The starting design is a helical minibinder of 72 residues that rests its first helix against strands and loops of the target, an AbiEi antitoxin C-terminal domain-containing protein. All structures and binding changes described here are computed by a model, not measured.

Target: MLTDVELLRRMERAPLRTARYADLEELGSNVWRALDRLAEQGAVARITKGVYTVPPAGEDGRTWKPTIEAAGLAVATARFGERNAILMGLGAARHWTAIPRAIAVTTVAVPELRQPVRLDGGGTVHMIPRDLDRVEAQLEDTELGEGLVTTPRQTMYDLLMRPNQGKLPDAARDAARNFRGQVSGDDLAEICEWYGRANDAVRDMVRDLRYGPFVA

Starting design: SLSPVERDARRIILPYFRADEVEPLMALFAELLSERRSEAGQRRLGEILRRRTREVAASGGTAEDLAAALRR

Co-folded model of the target and the binder:
Amino acid sequence: MLTDVELLRRMERAPLRTARYADLEELGSNVWRALDRLAEQGAVARITKGVYTVPPAGEDGRTWKPTIEAAGLAVATARFGERNAILMGLGAARHWTAIPRAIAVTTVAVPELRQPVRLDGGGTVHMIPRDLDRVEAQLEDTELGEGLVTTPRQTMYDLLMRPNQGKLPDAARDAARNFRGQVSGDDLAEICEWYGRANDAVRDMVRDLRYGPFVA
Amino acid sequence: SLSPVERDARRIILPYFRADEVEPLMALFAELLSERRSEAGQRRLGEILRRRTREVAASGGTAEDLAAALRR
């Protein structure tokens, strides 16, 4: 018989401290009642239908909510499995501080097309189908634990090649420009080489990074 | 700058280890790569890195486990 403490510990060890109710239900017949008790106590929070997370230490799940970026990555990871979701685009730009303020959308690379997810705390998670073996990502800390985020140069490339994926193209273009302190012209050119593709925005950025007032 | 084999190696290990663990692994890989006299030997080392990384990741192993596996 699974106690409330054992359920909480299992969730704390899940990727990004987040689990689907459907997966937890397999642990025992009392899981619904245990989740209900834990939620009433503030030990867990529902972040969207059927998906629950354990808040960071010291937070009350009844009032705390995760950032849209952490929540979006956590939901996608719970759905597709560990290492099968990657924070990208506008979401990765937030992670890398290329967007200085919270925004109402995030984007996550996933293996299969899915409808956008509305979060209980507000905002929308766009799930972008990609070949995840052909996306440059690294393991990063989030407020919910370790997860995958596109590298700065991959993020910059994505924002320039497809500024409309998060439906905020001006924000995507501004964020791409804010990567100039993190991404060199050679870094961006290497991503272009890897894909064998560059649109005018990417080519212009490579030139600007290489030949602007950046030569010491 | 990184050679093509080194760039591929970095992309292979980045999803499995923390940023501060990746740089020592890349330094080790570059050292092992420099001991190879041919392009074929270097490509073989790249394939070994890919295999070892998958094995270590599948077992829940650490960056130190991968470093040890590569030194063999």
């Amino acid at each position: 018989m699974l106690t409330d403490v054992e359920l909480l510990r299992r969730m704390e060890r899940a990727p990004l401290r987040t689990a689907r109710y459907a997966d937890l239900e397999e642990l025992g017949s009392n899981v619904w009642r245990a989740l209900d008790r834990l939620a009433e106590q503030g030990a867990v929070a529902r972040i969207t239908k059927g998906v629950y997370t354990v808040p960071p230490a010291g937070e009350d799940g009844r009032t705390w909510k995760p950032t849209i970026e952490a929540a979006g990555l956590a939901v996608a990871t719970a759905r597709f499995g560990e290492r099968n979701a990657i924070l990208m685009g506008l979401g990765a730009a937030r992670h890398w501080t290329a967007i200085p303020r919270a925004i109402a959308v995030t984007t996550v690379a996933v293996p299969e097309l899915r409808q956008p997810v509305r979060l209980d705390g507000g905002g929308t998670v766009h799930m972008i189908p990609r070949d995840l073996d052909r996306v440059e990502a690294q393991l990063e800390d989030t407020e919910l634990g370790e997860g995958l985020v596109t590298t700065p140069r991959q993020t910059m490339y994505d924002l320039l090649m497809r500024p409309n994926q998060g439906k905020l193209p001006d924000a995507a273009r501004d964020a791409a420009r804010n990567f100039r302190g993190q991404v060199s012209g050679d870094d961006l050119a290497e991503i272009c080489e890897w894909y064998g593709r560059a649109n005018d925005a990417v080519r212009d950025m490579v030139r600007d990074l290489r030949y602007g007032p950046f030569v010491a | 700058s990184l050679s093509p084999v080194e760039r591929d190696a970095r992309r292979i290990i980045l999803p499995y280890f923390r940023a501060d663990e990746v740089e020592p692994l890349m330094a080790l890989f570059a050292e092992l790569l420099s001991e190879r006299r041919s392009e074929a030997g270097q490509r073989r080392l790249g394939e070994i890195l890919r295999r070892r990384t998958r094995e270590v990741a599948a077992s829940g192993g650490t960056a130190e486990d991968l470093a040890a596996a590569l030194r063999r």

Binder R11 lies against target E136 and W194, forming a salt bridge with E136 despite the nearby positive charge of target R153. Binder L14 rests on target Q138 and makes a backbone-to-backbone hydrogen bond with L139. The binder's P15 backbone and Y16 both meet target R83, and binder R18, in the following loop, pairs with target D141. Throughout, residues numbered above 72 are the target's, and the rest are the binder's.

The first mutant, L14->F/P15->D, changes the residues that touch target Q138, L139 and R83. As modeled, it appears to impair binding, and no reliable pose emerges. Either the bulkier ring or the new negative charge could be responsible.

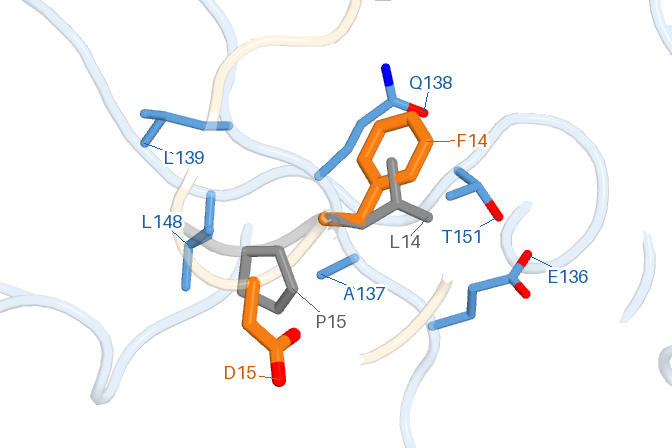
L14->F/P15->D laid onto the earlier pose, with old side chains in gray, new ones in orange, and target residues, including Q138, L139 and L148, in blue. In every panel, a dashed line is a polar contact in that particular model; the description keeps to bonds found in a majority of the models.

P15->V alone replaces the proline whose backbone bonds to target R83. Following this replacement, the complex shows impaired predicted binding. The binder cannot be placed with confidence, so no contacts explain the loss.

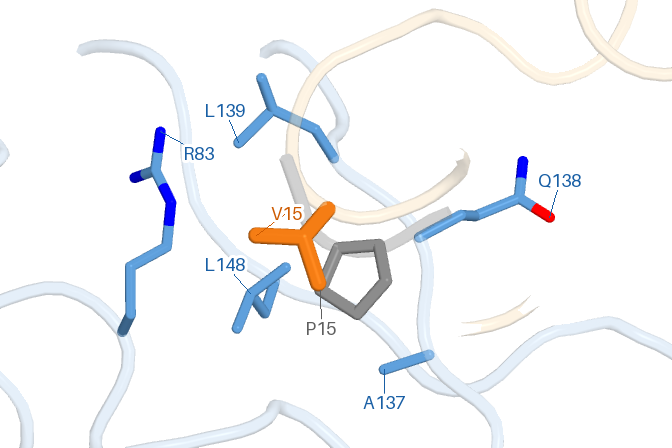
P15->V beside target R83, A137 and L148.

P15->K puts a long, positive side chain at that same contact with R83. Predicted binding after the replacement is far stronger, and this mutant becomes the running best. K15 keeps the R83 bond, lies along target A137 and L148, and hydrogen bonds to the backbone of L132 and V135. Lysine probably fits because its hydrocarbon stem covers nonpolar surface while its amine reaches the loop's carbonyls. Elsewhere, binder R54 gains a salt bridge with target D133, and Y16 eases off R83.

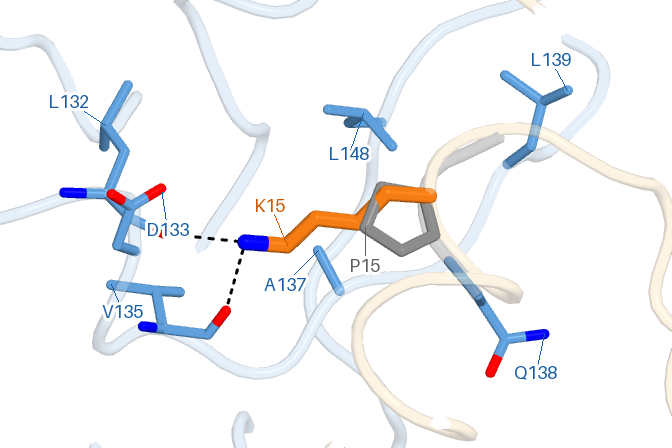
P15->K among target L132, V135, A137 and L148.

I13->L/L14->M alters a position with no steady target contact and its neighbor on Q138. With this pair, the binder's predicted hold tightens, and both replacements are carried forward. L13 makes no lasting contact, and M14 keeps the same partners as leucine. Flexible methionine may settle better against Q138, but neither replacement can be credited alone.

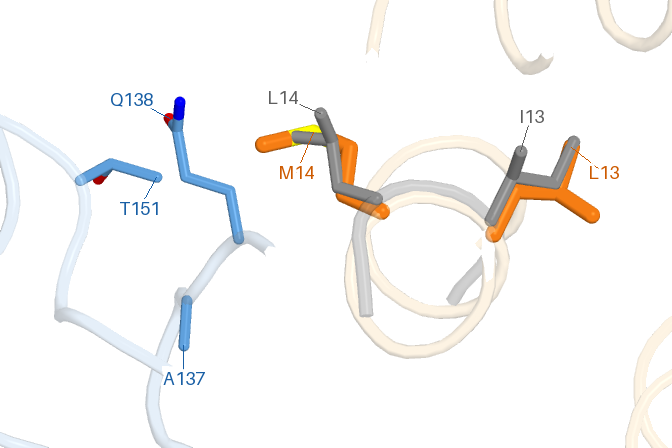
I13->L/L14->M with target A137, Q138 and T151.

L2->E/K15->N changes a loop residue free of the target and the lysine that reaches L132 and V135. The binder bearing them is predicted to fall far short of the running best. E2 finds no partner, while N15 keeps R83 and L148 but loses A137 and both bonds to the L132 and V135 backbone. Asparagine is probably too short to span the gap.

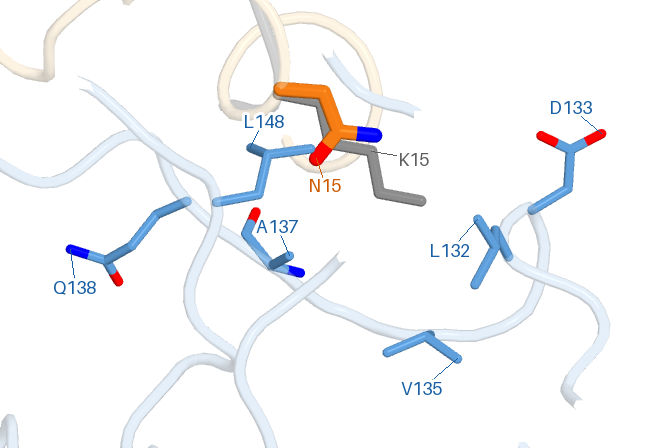
K15->N facing target L132, V135, A137 and L148.

M14->R/K15->R places arginines where methionine meets Q138 and lysine crosses A137 and L148. In the model, this appears to impair binding. R14 adds a hydrogen bond to Q138, and R15 still bonds to L132 and V135, but it no longer lies against A137 and L148. Hydrogen bonds alone may not make up for lysine's close nonpolar fit.

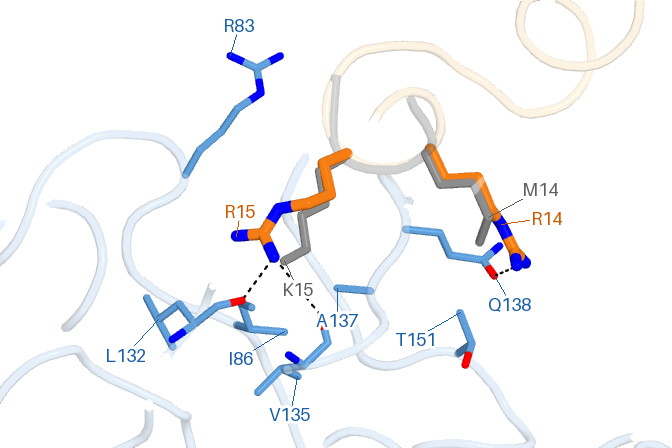
M14->R/K15->R with target L132, V135, A137 and Q138.

M14->R/R18->P/D20->R/D65->S alters the Q138 contact, two aspartates outside the interface, and the arginine that now pairs with both D141 and E146. Following these replacements, the modeled complex shows impaired binding. R14 again bonds to Q138, and R20 and S65 make no steady contact. P18 only grazes L139 and E146, so the two lost salt bridges are a likely cost.

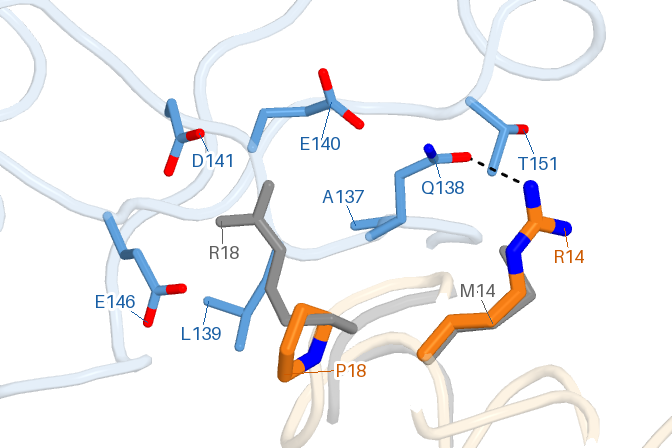
M14->R/R18->P along target Q138, L139, D141 and E146.

M14->R/K15->R/Y16->R/R37->G repeats the arginine pair at the Q138 and loop contacts, and also replaces Y16, which brushes R83 and L139, and R37, which has no partner. Computed binding after these changes is far weaker. R15 retains its L132 and V135 bonds but loses A137, L148 and R83. R16 sits close to target R83, where repulsion plausibly compounds the poorer fit.

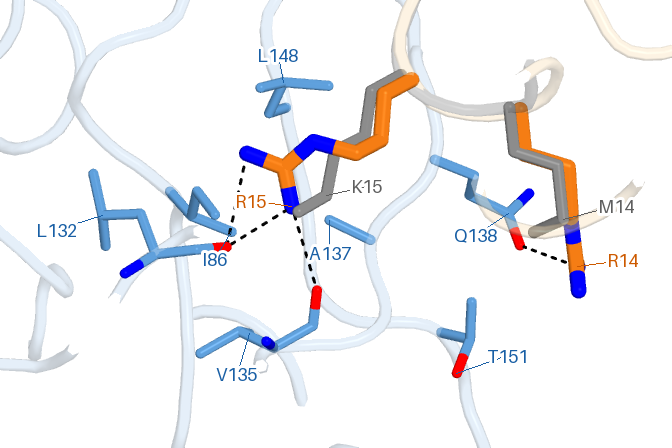
M14->R/K15->R near target V135, A137, Q138 and L148.

Y16->E/R18->L replaces the light contact with R83 and L139 and the salt bridges to D141 and E146. With these changes, the modeled hold loosens greatly, and the pose becomes uncertain. Leucine cannot pair with the two acids, and an added glutamate may be unwelcome on this largely acidic surface.

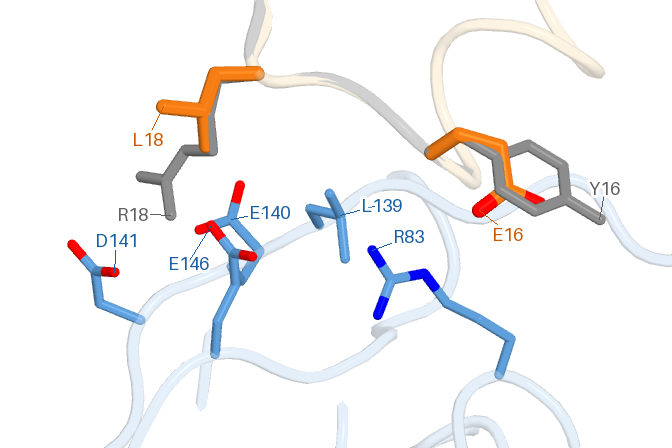
Y16->E/R18->L laid onto the earlier pose beside target R83, D141 and E146.

R11->H/R18->K exchanges the arginine on E136 and W194 and the one on D141 and E146. The binder bearing them underperforms the running best by a wide predicted margin. K18 preserves both salt bridges. H11 still touches E136 and W194, but a hydrogen bond takes the place of its salt bridge, and K15 slips off A137. This points toward position 11 without isolating it.

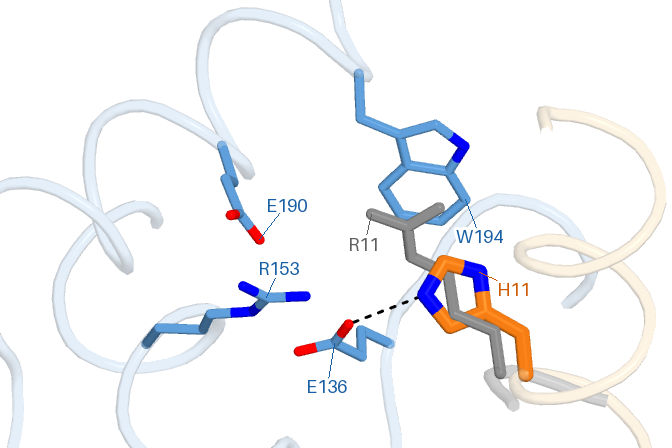
R11->H with target E136, R153, E190 and W194.

R11->K changes only the arginine on E136 and W194, keeping its charge. Modeled alone, it appears to impair binding severely. K11 touches both residues but forms no salt bridge, and K15 again loses A137. Positive charge seems insufficient here: arginine's reach and flat guanidinium group probably let it engage the acid while lying against the tryptophan.

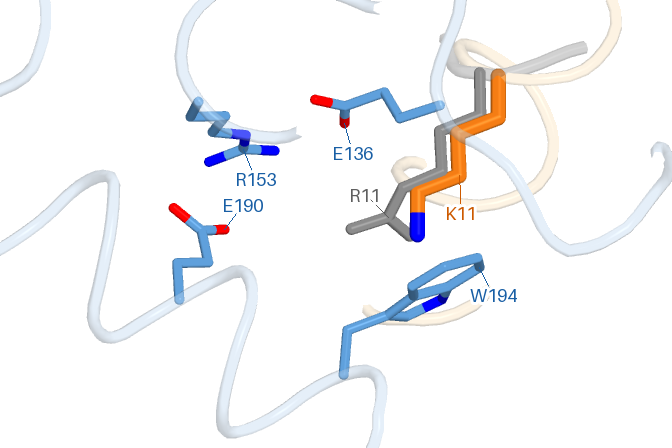
R11->K beside target E136 and W194.

R7->Y/R11->V/K15->V/Y16->L rebuilds the helix face, where R7 touches target E190, R11 holds E136 and W194, K15 reaches the loop and Y16 skims R83. Following these replacements, the complex shows greatly impaired predicted binding. There is no dependable pose, though removing three long, positive side chains plausibly costs both reach and attraction.

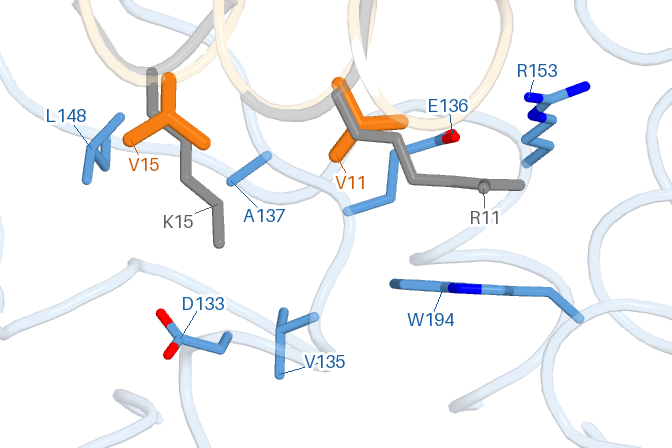
R11->V/K15->V laid onto the earlier pose near target V135, E136, L148 and W194.

R11->P/R18->M removes the arginines that pair with E136 and with D141 and E146. Binding afterward is predicted to be far weaker. P11 keeps only W194, and M18 rests on L139. Binder D8 gains bonds to target R134 and W194, and M14 meets E136, but M14 loses its L139 backbone bond and K15 loses V135 and A137. The helix seems to shift, perhaps through lost salt bridges or distortion by proline.

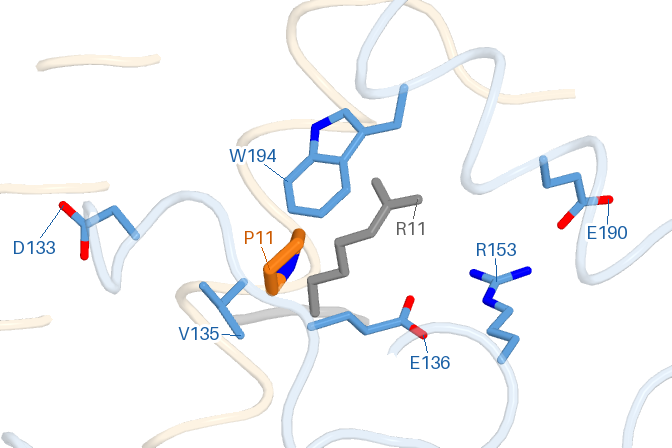
R11->P with target V135, E136 and W194.

K15->A trims the side chain that spans A137 and L148 to reach L132 and V135. With this one replacement, the predicted hold loosens sharply, and the model settles on no clear pose. Alanine favors helices, so the earlier gain from lysine probably reflects its side chain more than the mere removal of proline.

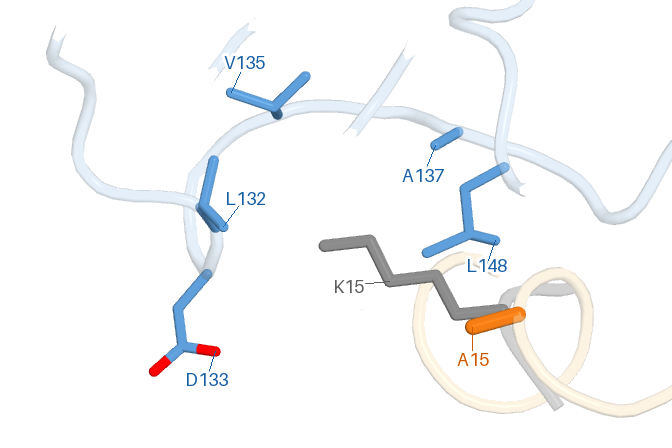
K15->A facing target L132, V135, A137 and L148.

R7->S/R11->L/K15->A/R18->S replaces the positive residues that meet, in turn, E190, E136, the L132 and V135 backbone, and D141 and E146. The binder bearing them is computed to do far worse than the running best. Its placement is unreliable, and since K15->A is very costly alone, the share of the other three is unknown.

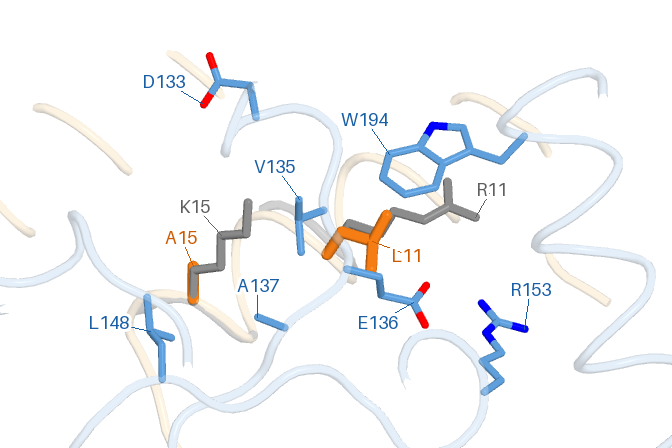
R11->L/K15->A laid onto the earlier pose near target E136, A137, L148 and W194.

K15->N/R54->K changes the loop-binding lysine and the third-helix arginine paired with D133. What is modeled here appears to impair binding greatly. K54 keeps its salt bridge, whereas N15 again holds only R83 and L148, and R11 loses its bridge to E136. Asparagine is the likelier cause, and positions 11 and 15 seem to help seat each other.

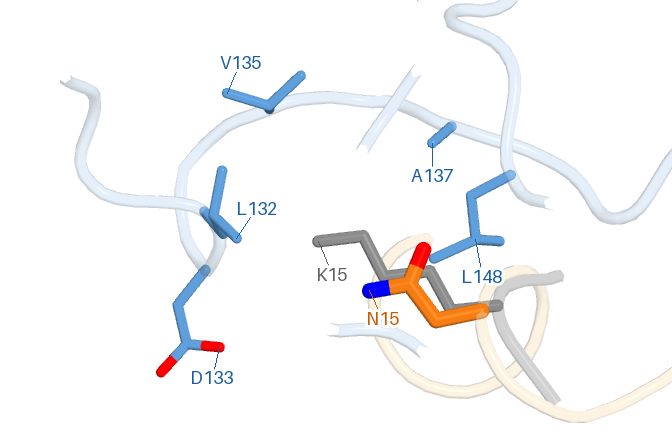
K15->N with target D133, V135, A137 and L148.

K15->E/Y16->L reverses the charge reaching L132 and V135 and replaces the tyrosine lightly touching R83 and L139. Following this pair, the modeled complex shows much poorer binding, with no trustworthy pose. Glutamate cannot donate hydrogen bonds to backbone carbonyls and may be repelled by nearby target D133 and E136.

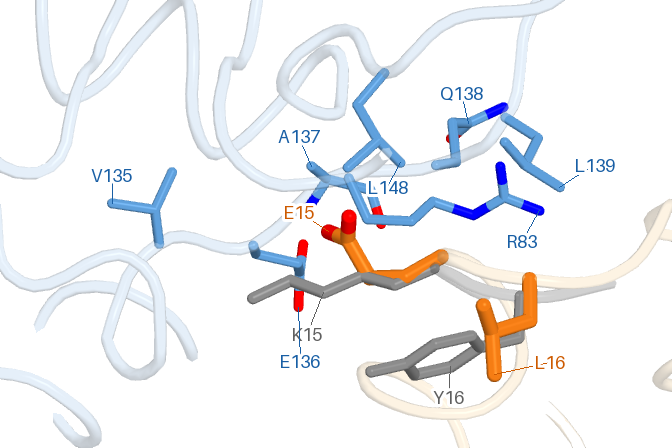
K15->E/Y16->L laid onto the earlier pose beside target R83, V135, E136 and L148.

L33->V/E39->D/R50->Y/A57->D changes four residues in the second and third helices, none in steady contact with the target. Predicted binding after these replacements is stronger, and all four are kept. Y50 lies against target D133 and hydrogen bonds to it, D57 forms a salt bridge with R83, and V33 and D39 remain unengaged. The bridge from R54 to D133 and the K15 backbone bond to R83 are lost. The new third-helix contacts probably outweigh those losses, though no replacement is isolated.

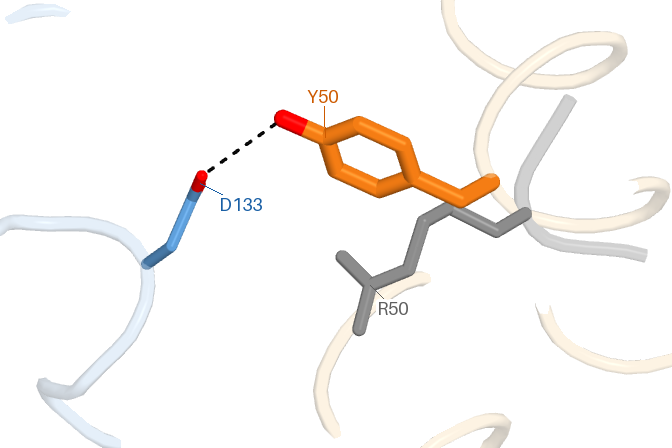
R50->Y beside target D133.

That mutant is the best overall, carrying I13->L/L14->M/P15->K/L33->V/E39->D/R50->Y/A57->D. It is predicted to bind far better than the starting design, and its interface is modeled with confidence.

Final design: SLSPVERDARRILMKYFRADEVEPLMALFAELVSERRSDAGQRRLGEILYRRTREVDASGGTAEDLAAALRR

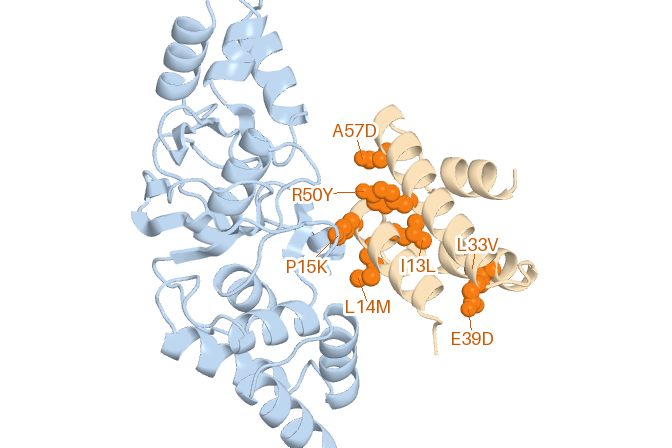
The final complex, with the target in pale blue, the binder in pale orange, and side chains that differ from the start as orange spheres.

The predictions favor a binder that presents long, positive side chains at particular places on this acidic surface. The clearest preferences are lysine at 15, crossing target A137 and L148 to reach the backbone of L132 and V135, and arginine at 11, pairing with E136 while lying against W194. The two are not interchangeable: lysine at 11 is very costly, and arginine at 15 loses the nonpolar contacts. Position 18 appears to want a positive residue for D141 and E146, although it is only ever changed alongside others.

Around that core, the favored design has methionine at 14 on Q138 with its backbone bonded to L139, arginine at 7 paired with E190, and tyrosine at 16 against R83. Its third helix adds a tyrosine at 50 for D133 and an aspartate at 57 for R83. The predictions argue against short or acidic residues at 15, a positive charge at 16 beside R83, and trading the salt bridges at 11 and 18 for nonpolar side chains or proline.